The surface that this antibody Fv covers on its target, a DUF3658 domain-containing protein from an unclassified Acidovorax, is mostly helical. The heavy chain lies against one helix and reaches the end of a second, while the light chain covers that second helix and a nearby loop. All structures and binding effects here are model predictions, and experiments might show something different.

Target sequence: MSRTKTSDFQLHEDIRCVGGESDNQEPDGPLSAGQQARIEALSQRQVAAADDALMSAAAPHWQKVARLVAEVMTSNWPNKPSGIADVYYAQRVDLLVQKGILEAQGDLRRMRFSEVRLAISQKPT

Starting design: VH: QVQLVQSGAEVKKPGASVKVSCKASGYTYTSYFIHWVRQAPGQGLEWMGNIYMGGDVTNYAEKFKNRVTMTRDTSISTAYMELSRLRSDDTAVYYCARMNTYGYLDYWGQGTLVTVSS VL: DIVMTQSPLSLPVTPGEPASISCRSSQNLANRFGINYLEWYLQKPGQSPQLLIYKASNRFSGVPDRFSGSGSGTDFTLKISRVEAEDVGVYYCFQSFGRVSTFGQGTKVEIK

Modelled complex:
């Protein structure tokens, strides 16, 4: 109990049911130091390709963020990086929402319990 | 290498419009936003708005939204900023800048001086 | 639109001495993942602006390590550990949270 209170401790607690980790009611796990290092090594071209893949897989109707992310992670597309965690793709979805390209509802830190769609274009009045 | 080249200086009368161009090269421009920022003589930077070069997304600062239109021509990799109903306090250098994939303005055009005088 | 407030607006410095610039935002700039969308730009005399710091504390490629950013939420600081002559110019904080962005007023750093 007390052994699981640190950041490492929290990882042990949150990871206890690997097959069902995304099924518990906690947020998706944070990126590990190793996962963060891989993200920081990505080129602009690789990140742009990931964003393009997310936008291409998105639809005008609502879909679960986890389904969108899984589709992007399991499909082939140019400049696809290897070894990139699903939580990173959720962070990219949040940036695309921030910029007005996508819309989201729910908490993007819980990608199985949040939804995303292509945004309606914004035009000057 | 990434490069943003803007159109030349303009002199306009009050009430007119101006359209400044920004031609992008050296990258896949349709994956990025172009931002427009102006700077009046002796003043600070003022964000005007942005446009996604890959689709129909524009965002405008409240101050300009009724007078500014940002457009693109993807066939020539060019963004445009048009400011209407010009007045003397619109005299400024107008910059375009590319927003990189991390959301930051990493490359800037050389600036376009627009002078509004009677 | 989010208001960004810098202080001081003018900062005369002696070469080799430290400099510190404050920036406050009218609302929290951190997203749900804890990422602070706060940047610092430098405009040297006669030049276009250039990026120094992103995500409040990350140095952009090629920026010397004498530049550091800190802060979160609504309060942010840029520090130059030892000012060099090439560091003169106007420093701007910039929020990129959401669809509409805003600059601070600028801080003019000059050699006294």
């Amino acid at each position: 109990m007390s052994r699981t209170k640190t950041s490492d401790f929290q990882l042990h607690e949150d990871i206890r049911c690997v097959g069902g980790e995304s099924d518990n009611q906690e947020p998706d796990g944070p990126l590990s130091a190793g996962q963060q290092a891989r993200i920081e090594a990505l080129s602009q071209r690789q990140v742009a390709a990931a964003d393009d893949a997310l936008m291409s897989a998105a639809a005008p109707h609502w879909q679960k963020v986890a389904r969108l992310v899984a589709e992007v992670m399991t499909s082939n597309w140019p400049n696809k990086p290897s070894g990139i965690a699903d939580v990173y793709y959720a962070q990219r979805v949040d940036l695309l929402v921030q910029k007005g390209i996508l819309e989201a509802q729910g908490d993007l830190r819980r990608m199985r319990f949040s939804e995303v769609r292509l945004a309606i274009s914004q035009k000057p009045t | 290498q990434v490069q943003l080249v803007q159109s030349g200086a303009e002199v306009k009368k009050p009430g007119a419009s101006v359209k400044v161009s920004c031609k992008a090269s050296g990258y896949t421009y349709t994956s990025y936003f172009i931002h427009w920022v102006r700077q009046a003589p002796g003043q600070g930077l003022e964000w005007m708005g942005n446009i996604y070069m890959g689709g129909d997304v524009t965002n405008y600062a409240e101050k300009f939204k009724n007078r500014v239109t940002m457009t693109r021509d993807t066939s020539i990799s060019t963004a445009y900023m048009e400011l209407s109903r010009l007045r003397s306090d619109d005299t400024a250098v107008y910059y375009c800048a590319r927003m990189n994939t991390y959301g930051y303005l990493d490359y800037w055009g050389q600036g376009t001086l627009v002078t509004v005088s009677s | 639109d989010i208001v960004m407030t810098q202080s001081p607006l003018s900062l005369p410095v002696t070469p080799g001495e430290p400099a510190s610039i404050s920036c406050r935002s009218s609302q929290n700039l951190a997203n749900r993942f804890g990422i602070n969308y706060l940047e610092w730009y430098l405009q040297k005399p006669g030049q276009s602006p250039q990026l120094l710091i992103y995500k409040a504390s990350n140095r952009f490629s090629g920026v010397p390590d004498r530049f550091s950013g800190s802060g979160s939420g609504t309060d942010f600081t840029l520090k130059i550990s030892r000012v060099e002559a090439e560091d003169v110019g106007v420093y701007y904080c910039f929020q990129s949270f959401g669809r509409v962005s805003t600059f601070g007023q600028g801080t003019k750093v000059e050699i006294k």

Residues are numbered sequentially along each chain, not by an antibody scheme. Each mutant is built on the best design so far, the incumbent, and compared with it.

We begin with heavy-chain Y52L + light-chain N31Y. The tyrosine rests against target M55 and I101, and the asparagine hydrogen-bonds to target D94. The predicted effect is that binding gets neither stronger nor weaker, so the incumbent stays. The pose shifts, but leucine still reaches M55 and I101, and the new tyrosine keeps the D94 bond while leaning on target Q98. Each replacement seems to cover its predecessor's job.

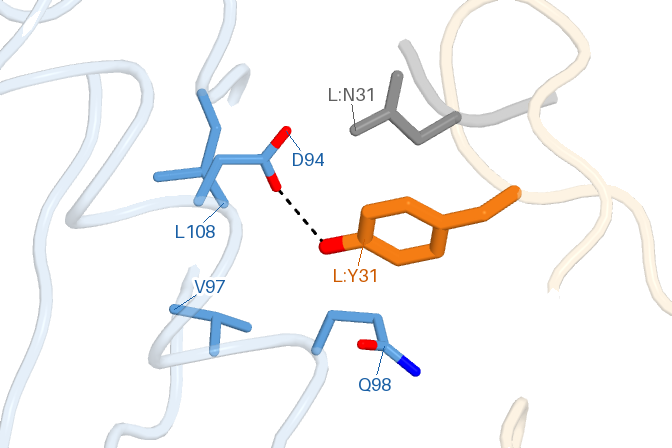
Light-chain N31Y near target D94 and Q98, with the old side chain gray, the new one orange and target residues blue. In every panel, a dashed line is a polar contact in that particular model; some don't hold up in repeat predictions, and the text doesn't count them.

Heavy-chain F33V + D56E changes a phenylalanine lying against target K99 and I101 and an aspartate whose backbone bonds to target S121. In this model, the pair appears to leave the antibody far worse at binding, and it is dropped. No reliable pose emerges. Valine may be too short to replace the ring, though the glutamate could contribute.

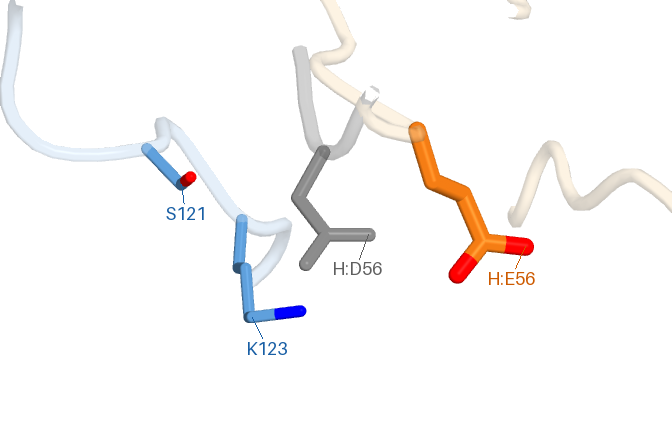
Heavy-chain D56E, laid onto the earlier design's pose, with target S121 and K123.

In heavy-chain V57T + light-chain G98M, the valine sits against target G100 and the glycine's backbone bonds to target Q98. Versus the incumbent, this mutant is predicted to bind worse. Threonine keeps the G100 contact, but methionine only grazes Q98, and the backbone of light-chain F97 takes up the bond. A side chain in place of glycine probably makes this loop rearrange.

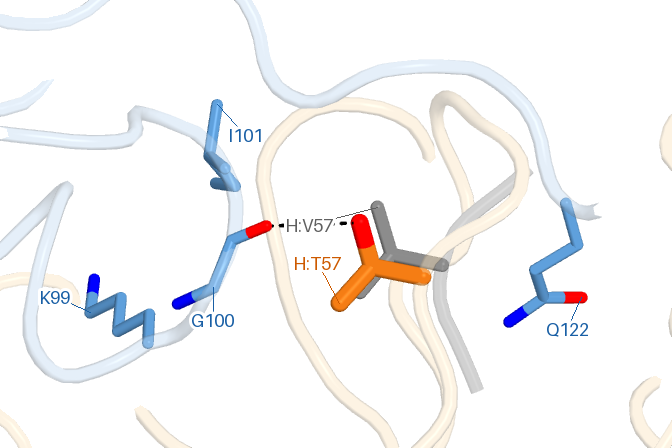
Heavy-chain V57T beside target K99, G100 and I101.

Heavy-chain F33V + light-chain G98E alters the ring over target K99 and I101 together with the glycine bonded to target Q98. Predicted affinity declines steeply from the incumbent's. The complex is too uncertain to read contacts from. Both mutants carrying heavy-chain F33V fare badly, which casts suspicion on that mutation without isolating it.

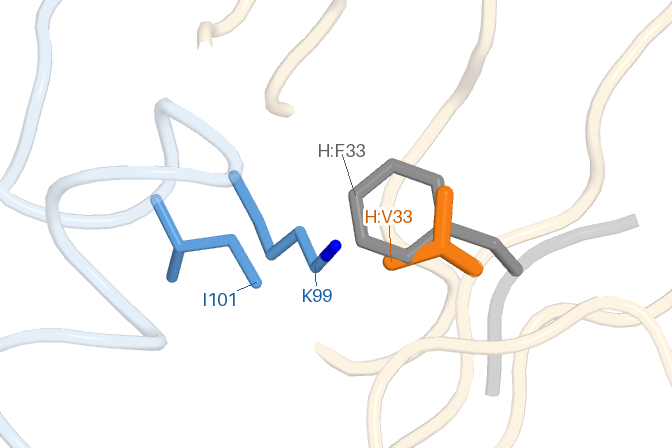
Heavy-chain F33V with target K99 and I101.

Next is light-chain R32L + F97L. The arginine forms salt bridges with target D94 and D107, bonds to the backbone of target G106 and lies along target L108 and R109; the phenylalanine just brushes target Q98. The predicted binding outlook is positive, and this becomes the incumbent. Light-chain L32 retains only the R109 contact, and light-chain L97 has no stable partner, so the contacts do not explain the gain. Removing a positive charge beside target R109 is one possibility.

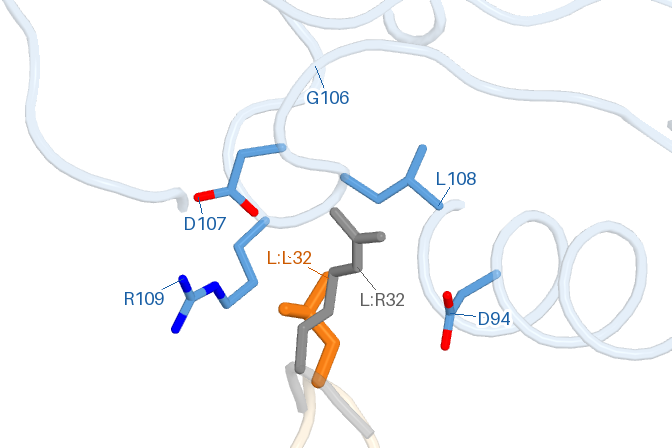
Light-chain R32L among target D94, D107, L108 and R109.

Heavy-chain F33I + light-chain F33K replaces two phenylalanines, the first against target K99 and I101, the second across target Q91, D94 and R109. The predicted effect is much weaker binding, and neither mutation is kept. The antibody cannot be placed with any certainty. Presumably a branched aliphatic group and a flexible cation substitute poorly for flat rings, though their shares cannot be separated.

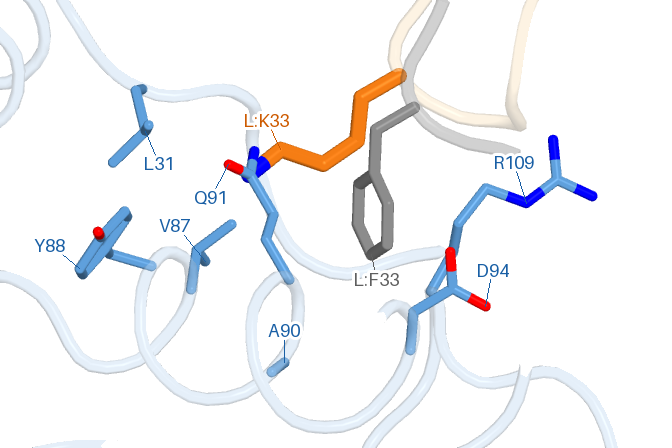
Light-chain F33K, laid onto the earlier design's pose, with target A90, Q91, D94 and R109.

With heavy-chain Y52T + light-chain G98S, we return to the tyrosine on target M55 and I101 and to the glycine, whose backbone now bonds to target K99. In this model, the antibody appears to bind far worse. Threonine reaches I101 but not M55, and serine loses the backbone bond. Shortened hydrophobic reach and a disturbed glycine loop are both plausible causes.

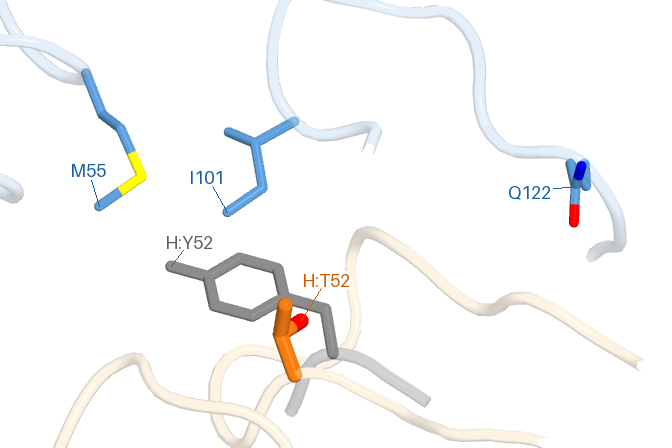
Heavy-chain Y52T with target M55, I101 and Q122.

In heavy-chain T101Q + light-chain R99V, the threonine nestles against target V47 and A48, its backbone bonded to target R92. The arginine pairs backbone to backbone with target Q98 and lies over target K99 and G100. Versus the incumbent, the mutant is expected to bind far worse. Most of those contacts survive, but valine misses G100, and losses elsewhere include the bond from heavy-chain S31 to target D52. This suggests that the interface as a whole seats less well.

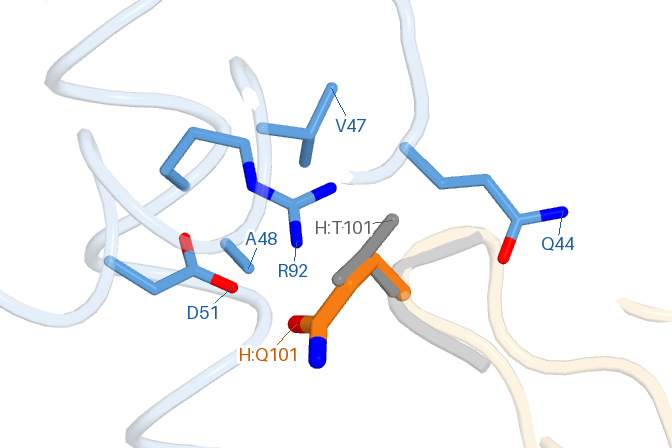
Heavy-chain T101Q among target Q44, V47, A48 and R92.

Heavy-chain G54A + D56L lies at the rim, where both old residues skim target Q122 and the aspartate also skims target S121. Computed affinity shows no real departure from the incumbent's, so neither is carried forward. Leucine settles against S121, while alanine finds no lasting partner. This edge seems tolerant, perhaps because it is loosely engaged.

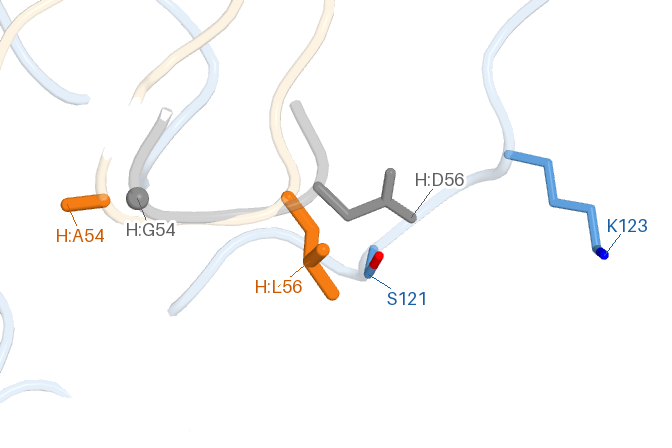
Heavy-chain G54A + D56L near target S121 and K123.

Heavy-chain F33Y + Y104H adds a hydroxyl to the ring on target K99 and I101 and replaces a tyrosine in glancing contact with target Q44. The modelled binding outlook is strongly negative. The new tyrosine keeps its packing and even bonds to the K99 backbone, while histidine makes no consistent contact, so the contacts offer little explanation. Burying the hydroxyl may be costly, or heavy-chain Y104 may support its own loop.

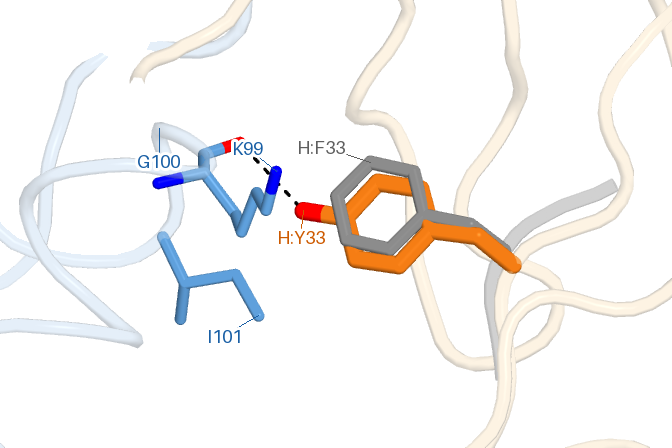
Heavy-chain F33Y beside target K99, G100 and I101.

Light-chain N31S + R99K changes an asparagine that by now only brushes target D94, and the arginine that runs along target Q98, K99 and G100. The predicted effect is stronger binding, and both mutations join the incumbent. Serine sits lightly by D94 and Q98, lysine preserves the backbone pairing with Q98, and light-chain F33 gains contact with target A90. The smaller side chains may let that ring settle more fully.

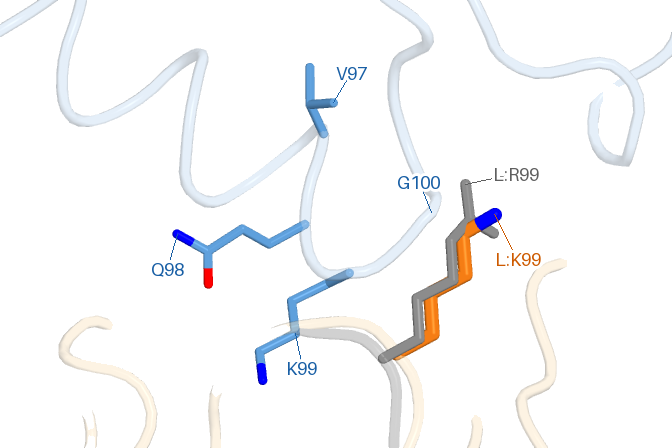
Light-chain R99K along target V97, Q98, K99 and G100.

Light-chain F33L + L97F swaps the ring spanning target A90, Q91, D94 and R109 for leucine, and restores phenylalanine where leucine grazes target Q98. In this model, the result appears to be a far poorer binder. Light-chain L33 loses A90 but gains target L108 and a backbone bond to R109, and the restored ring presses on Q98. Elsewhere, heavy-chain S31 releases target D52 and light-chain L32 leaves R109. The new contacts apparently do not repay the rearrangement.

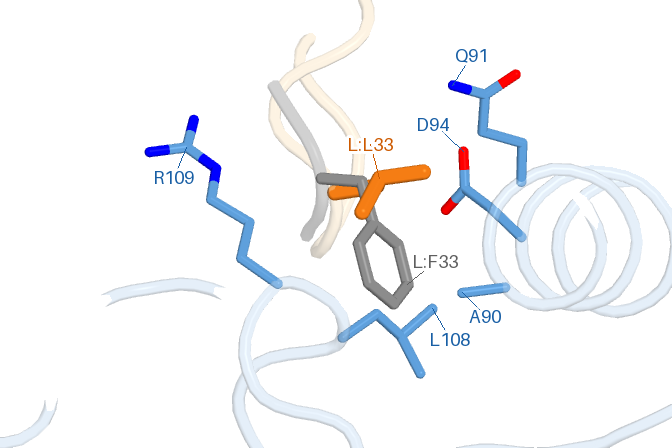
Light-chain F33L, with the old binder laid onto the new pose, near target A90, Q91, D94 and R109.

In heavy-chain Y102S + light-chain L32S, the tyrosine bonds to the backbone of target L42 and leans on target Q44 and V47, while the leucine touches target R109. Versus the incumbent, this mutant is predicted to bind better, and it takes over. Both serines make only faint contact, the heavy-chain one with Q44 and the light-chain one with target D94 and R109. The contacts do not account for the gain, although less bulk might help neighbouring residues fit.

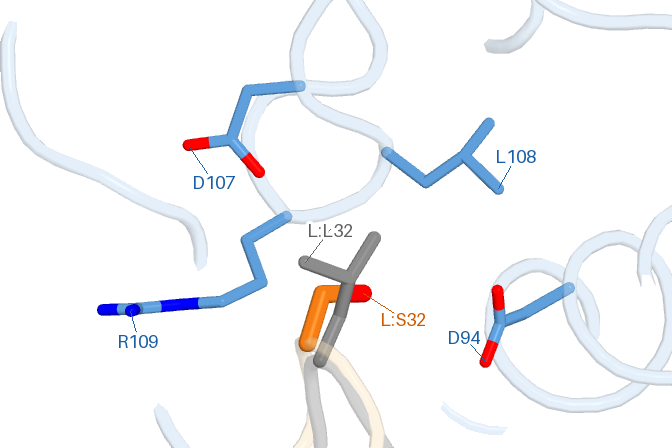
Light-chain L32S with target D94, D107, L108 and R109.

Heavy-chain Y52A + light-chain K99R trims the tyrosine on target M55 and I101 and returns arginine where lysine follows target Q98, K99 and G100. Predicted affinity declines, and the incumbent stands. Arginine reproduces the lysine's contacts, whereas alanine loses steady touch with the target, and heavy-chain T101 gives up its bonds to target Q44. Lost hydrophobic packing is a reasonable explanation, but the reversion may also matter.

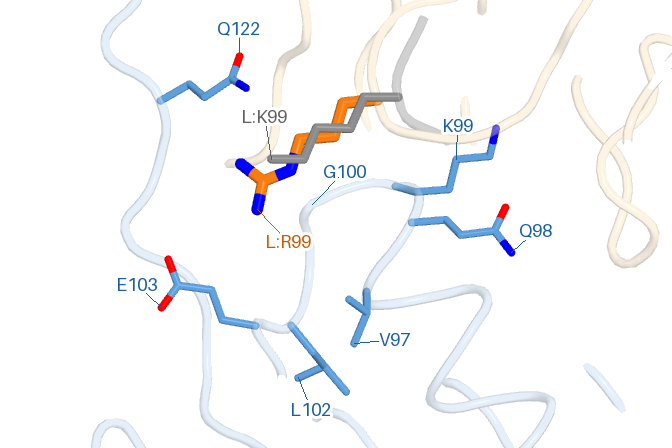
Light-chain K99R along target Q98, K99 and G100.

Heavy-chain D56G + T101Y changes the aspartate whose backbone bonds to target S121, and the threonine that bonds to target Q44 and R92 while fitting against target V47 and A48. The predicted outlook for binding is very unfavorable. Glycine loses S121; tyrosine keeps V47 and R92 but loses A48 and the Q44 bonds. Heavy-chain Y52 also comes off target M55. The ring is probably too large for the threonine's niche.

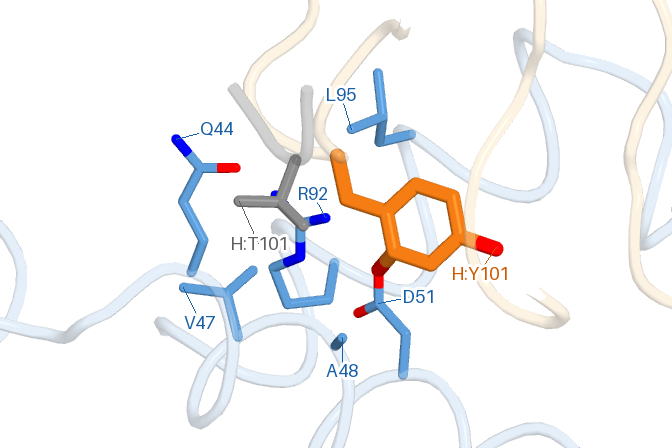
Heavy-chain T101Y among target Q44, V47, A48 and R92.

Heavy-chain N100Y + light-chain S32W puts aromatics in place of an asparagine against target Q44 and a serine just within reach of target D94 and R109. The expected effect is that binding gets much weaker. Tyrosine bonds to the backbone of target Q44 and R45, and tryptophan lies on target D107 and R109, but heavy-chain T101 loses its hold on Q44 and target V47. The added bulk may displace contacts worth more than those it creates.

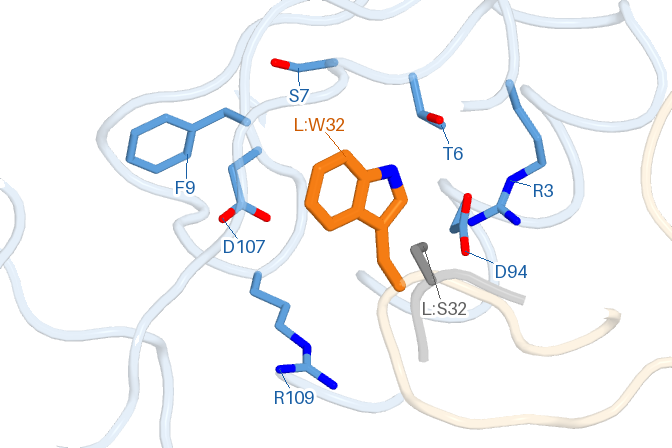
Light-chain S32W near target D94, D107 and R109.

In heavy-chain N59L + T101Q, the asparagine bonds to the backbone of target K99, and the threonine engages target Q44, V47, A48 and R92. In this model, the pair appears to leave binding far worse, and it is set aside. There is no dependable pose to inspect. Leucine cannot make the asparagine's side-chain bond, and glutamine may again fit the threonine's site poorly.

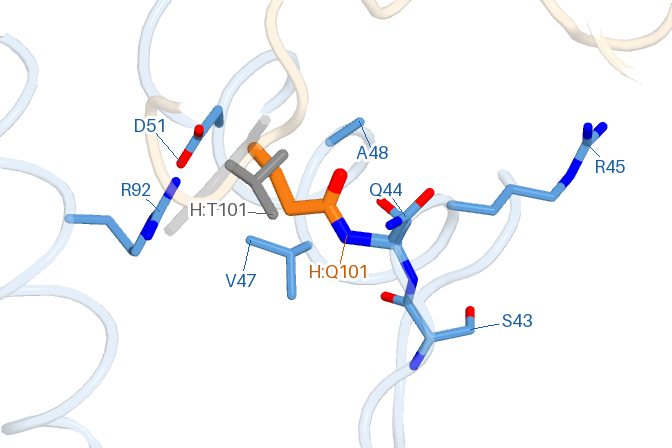
Heavy-chain T101Q with target Q44, R45, V47, A48 and R92.

The best design overall carries heavy-chain Y102S and light-chain N31S + R32S + F97L + R99K. It is predicted to bind far better than the start, with a confidently modelled interface.

Final design: VH: QVQLVQSGAEVKKPGASVKVSCKASGYTYTSYFIHWVRQAPGQGLEWMGNIYMGGDVTNYAEKFKNRVTMTRDTSISTAYMELSRLRSDDTAVYYCARMNTSGYLDYWGQGTLVTVSS VL: DIVMTQSPLSLPVTPGEPASISCRSSQNLASSFGINYLEWYLQKPGQSPQLLIYKASNRFSGVPDRFSGSGSGTDFTLKISRVEAEDVGVYYCFQSLGKVSTFGQGTKVEIK

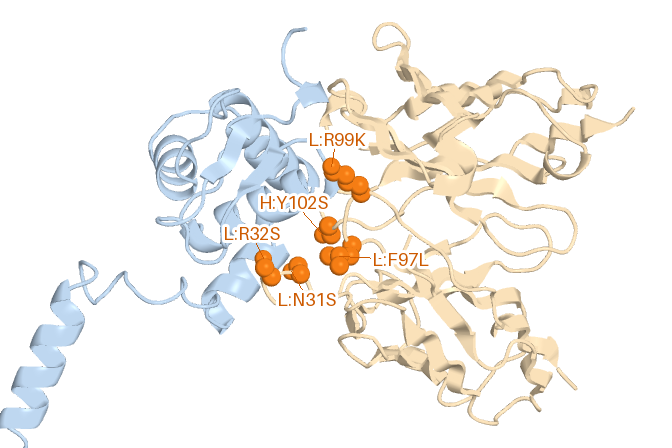
The whole final complex, with the target pale blue, the binder pale orange and side chains that differ from the start as orange spheres.

What this target wants has to be inferred from paired mutations, but the predictions favor a consistent set of anchors. Phenylalanine at heavy-chain 33 covers target K99 and I101; every mutant with valine, isoleucine or even tyrosine there fares far worse. Heavy-chain 52 seems to need a hydrophobic side chain spanning target M55 and I101, as tyrosine and leucine do. Heavy-chain 101 favors threonine, compact enough for target V47 and A48 and able to bond to target Q44. Phenylalanine at light-chain 33 lies between target A90, Q91 and D94 and the loop carrying target R109. Around target Q98 and K99, the favored hydrogen bonds come from the backbone of light-chain G98 and K99 and the side chain of heavy-chain N59.

Beside those anchors, the predictions favor small residues, with serine at heavy-chain 102 and light-chain 31 and 32. They argue against replacing either anchoring phenylalanine, giving light-chain 98 a side chain, or crowding heavy-chain 100 and 101, even when the change brings new contacts.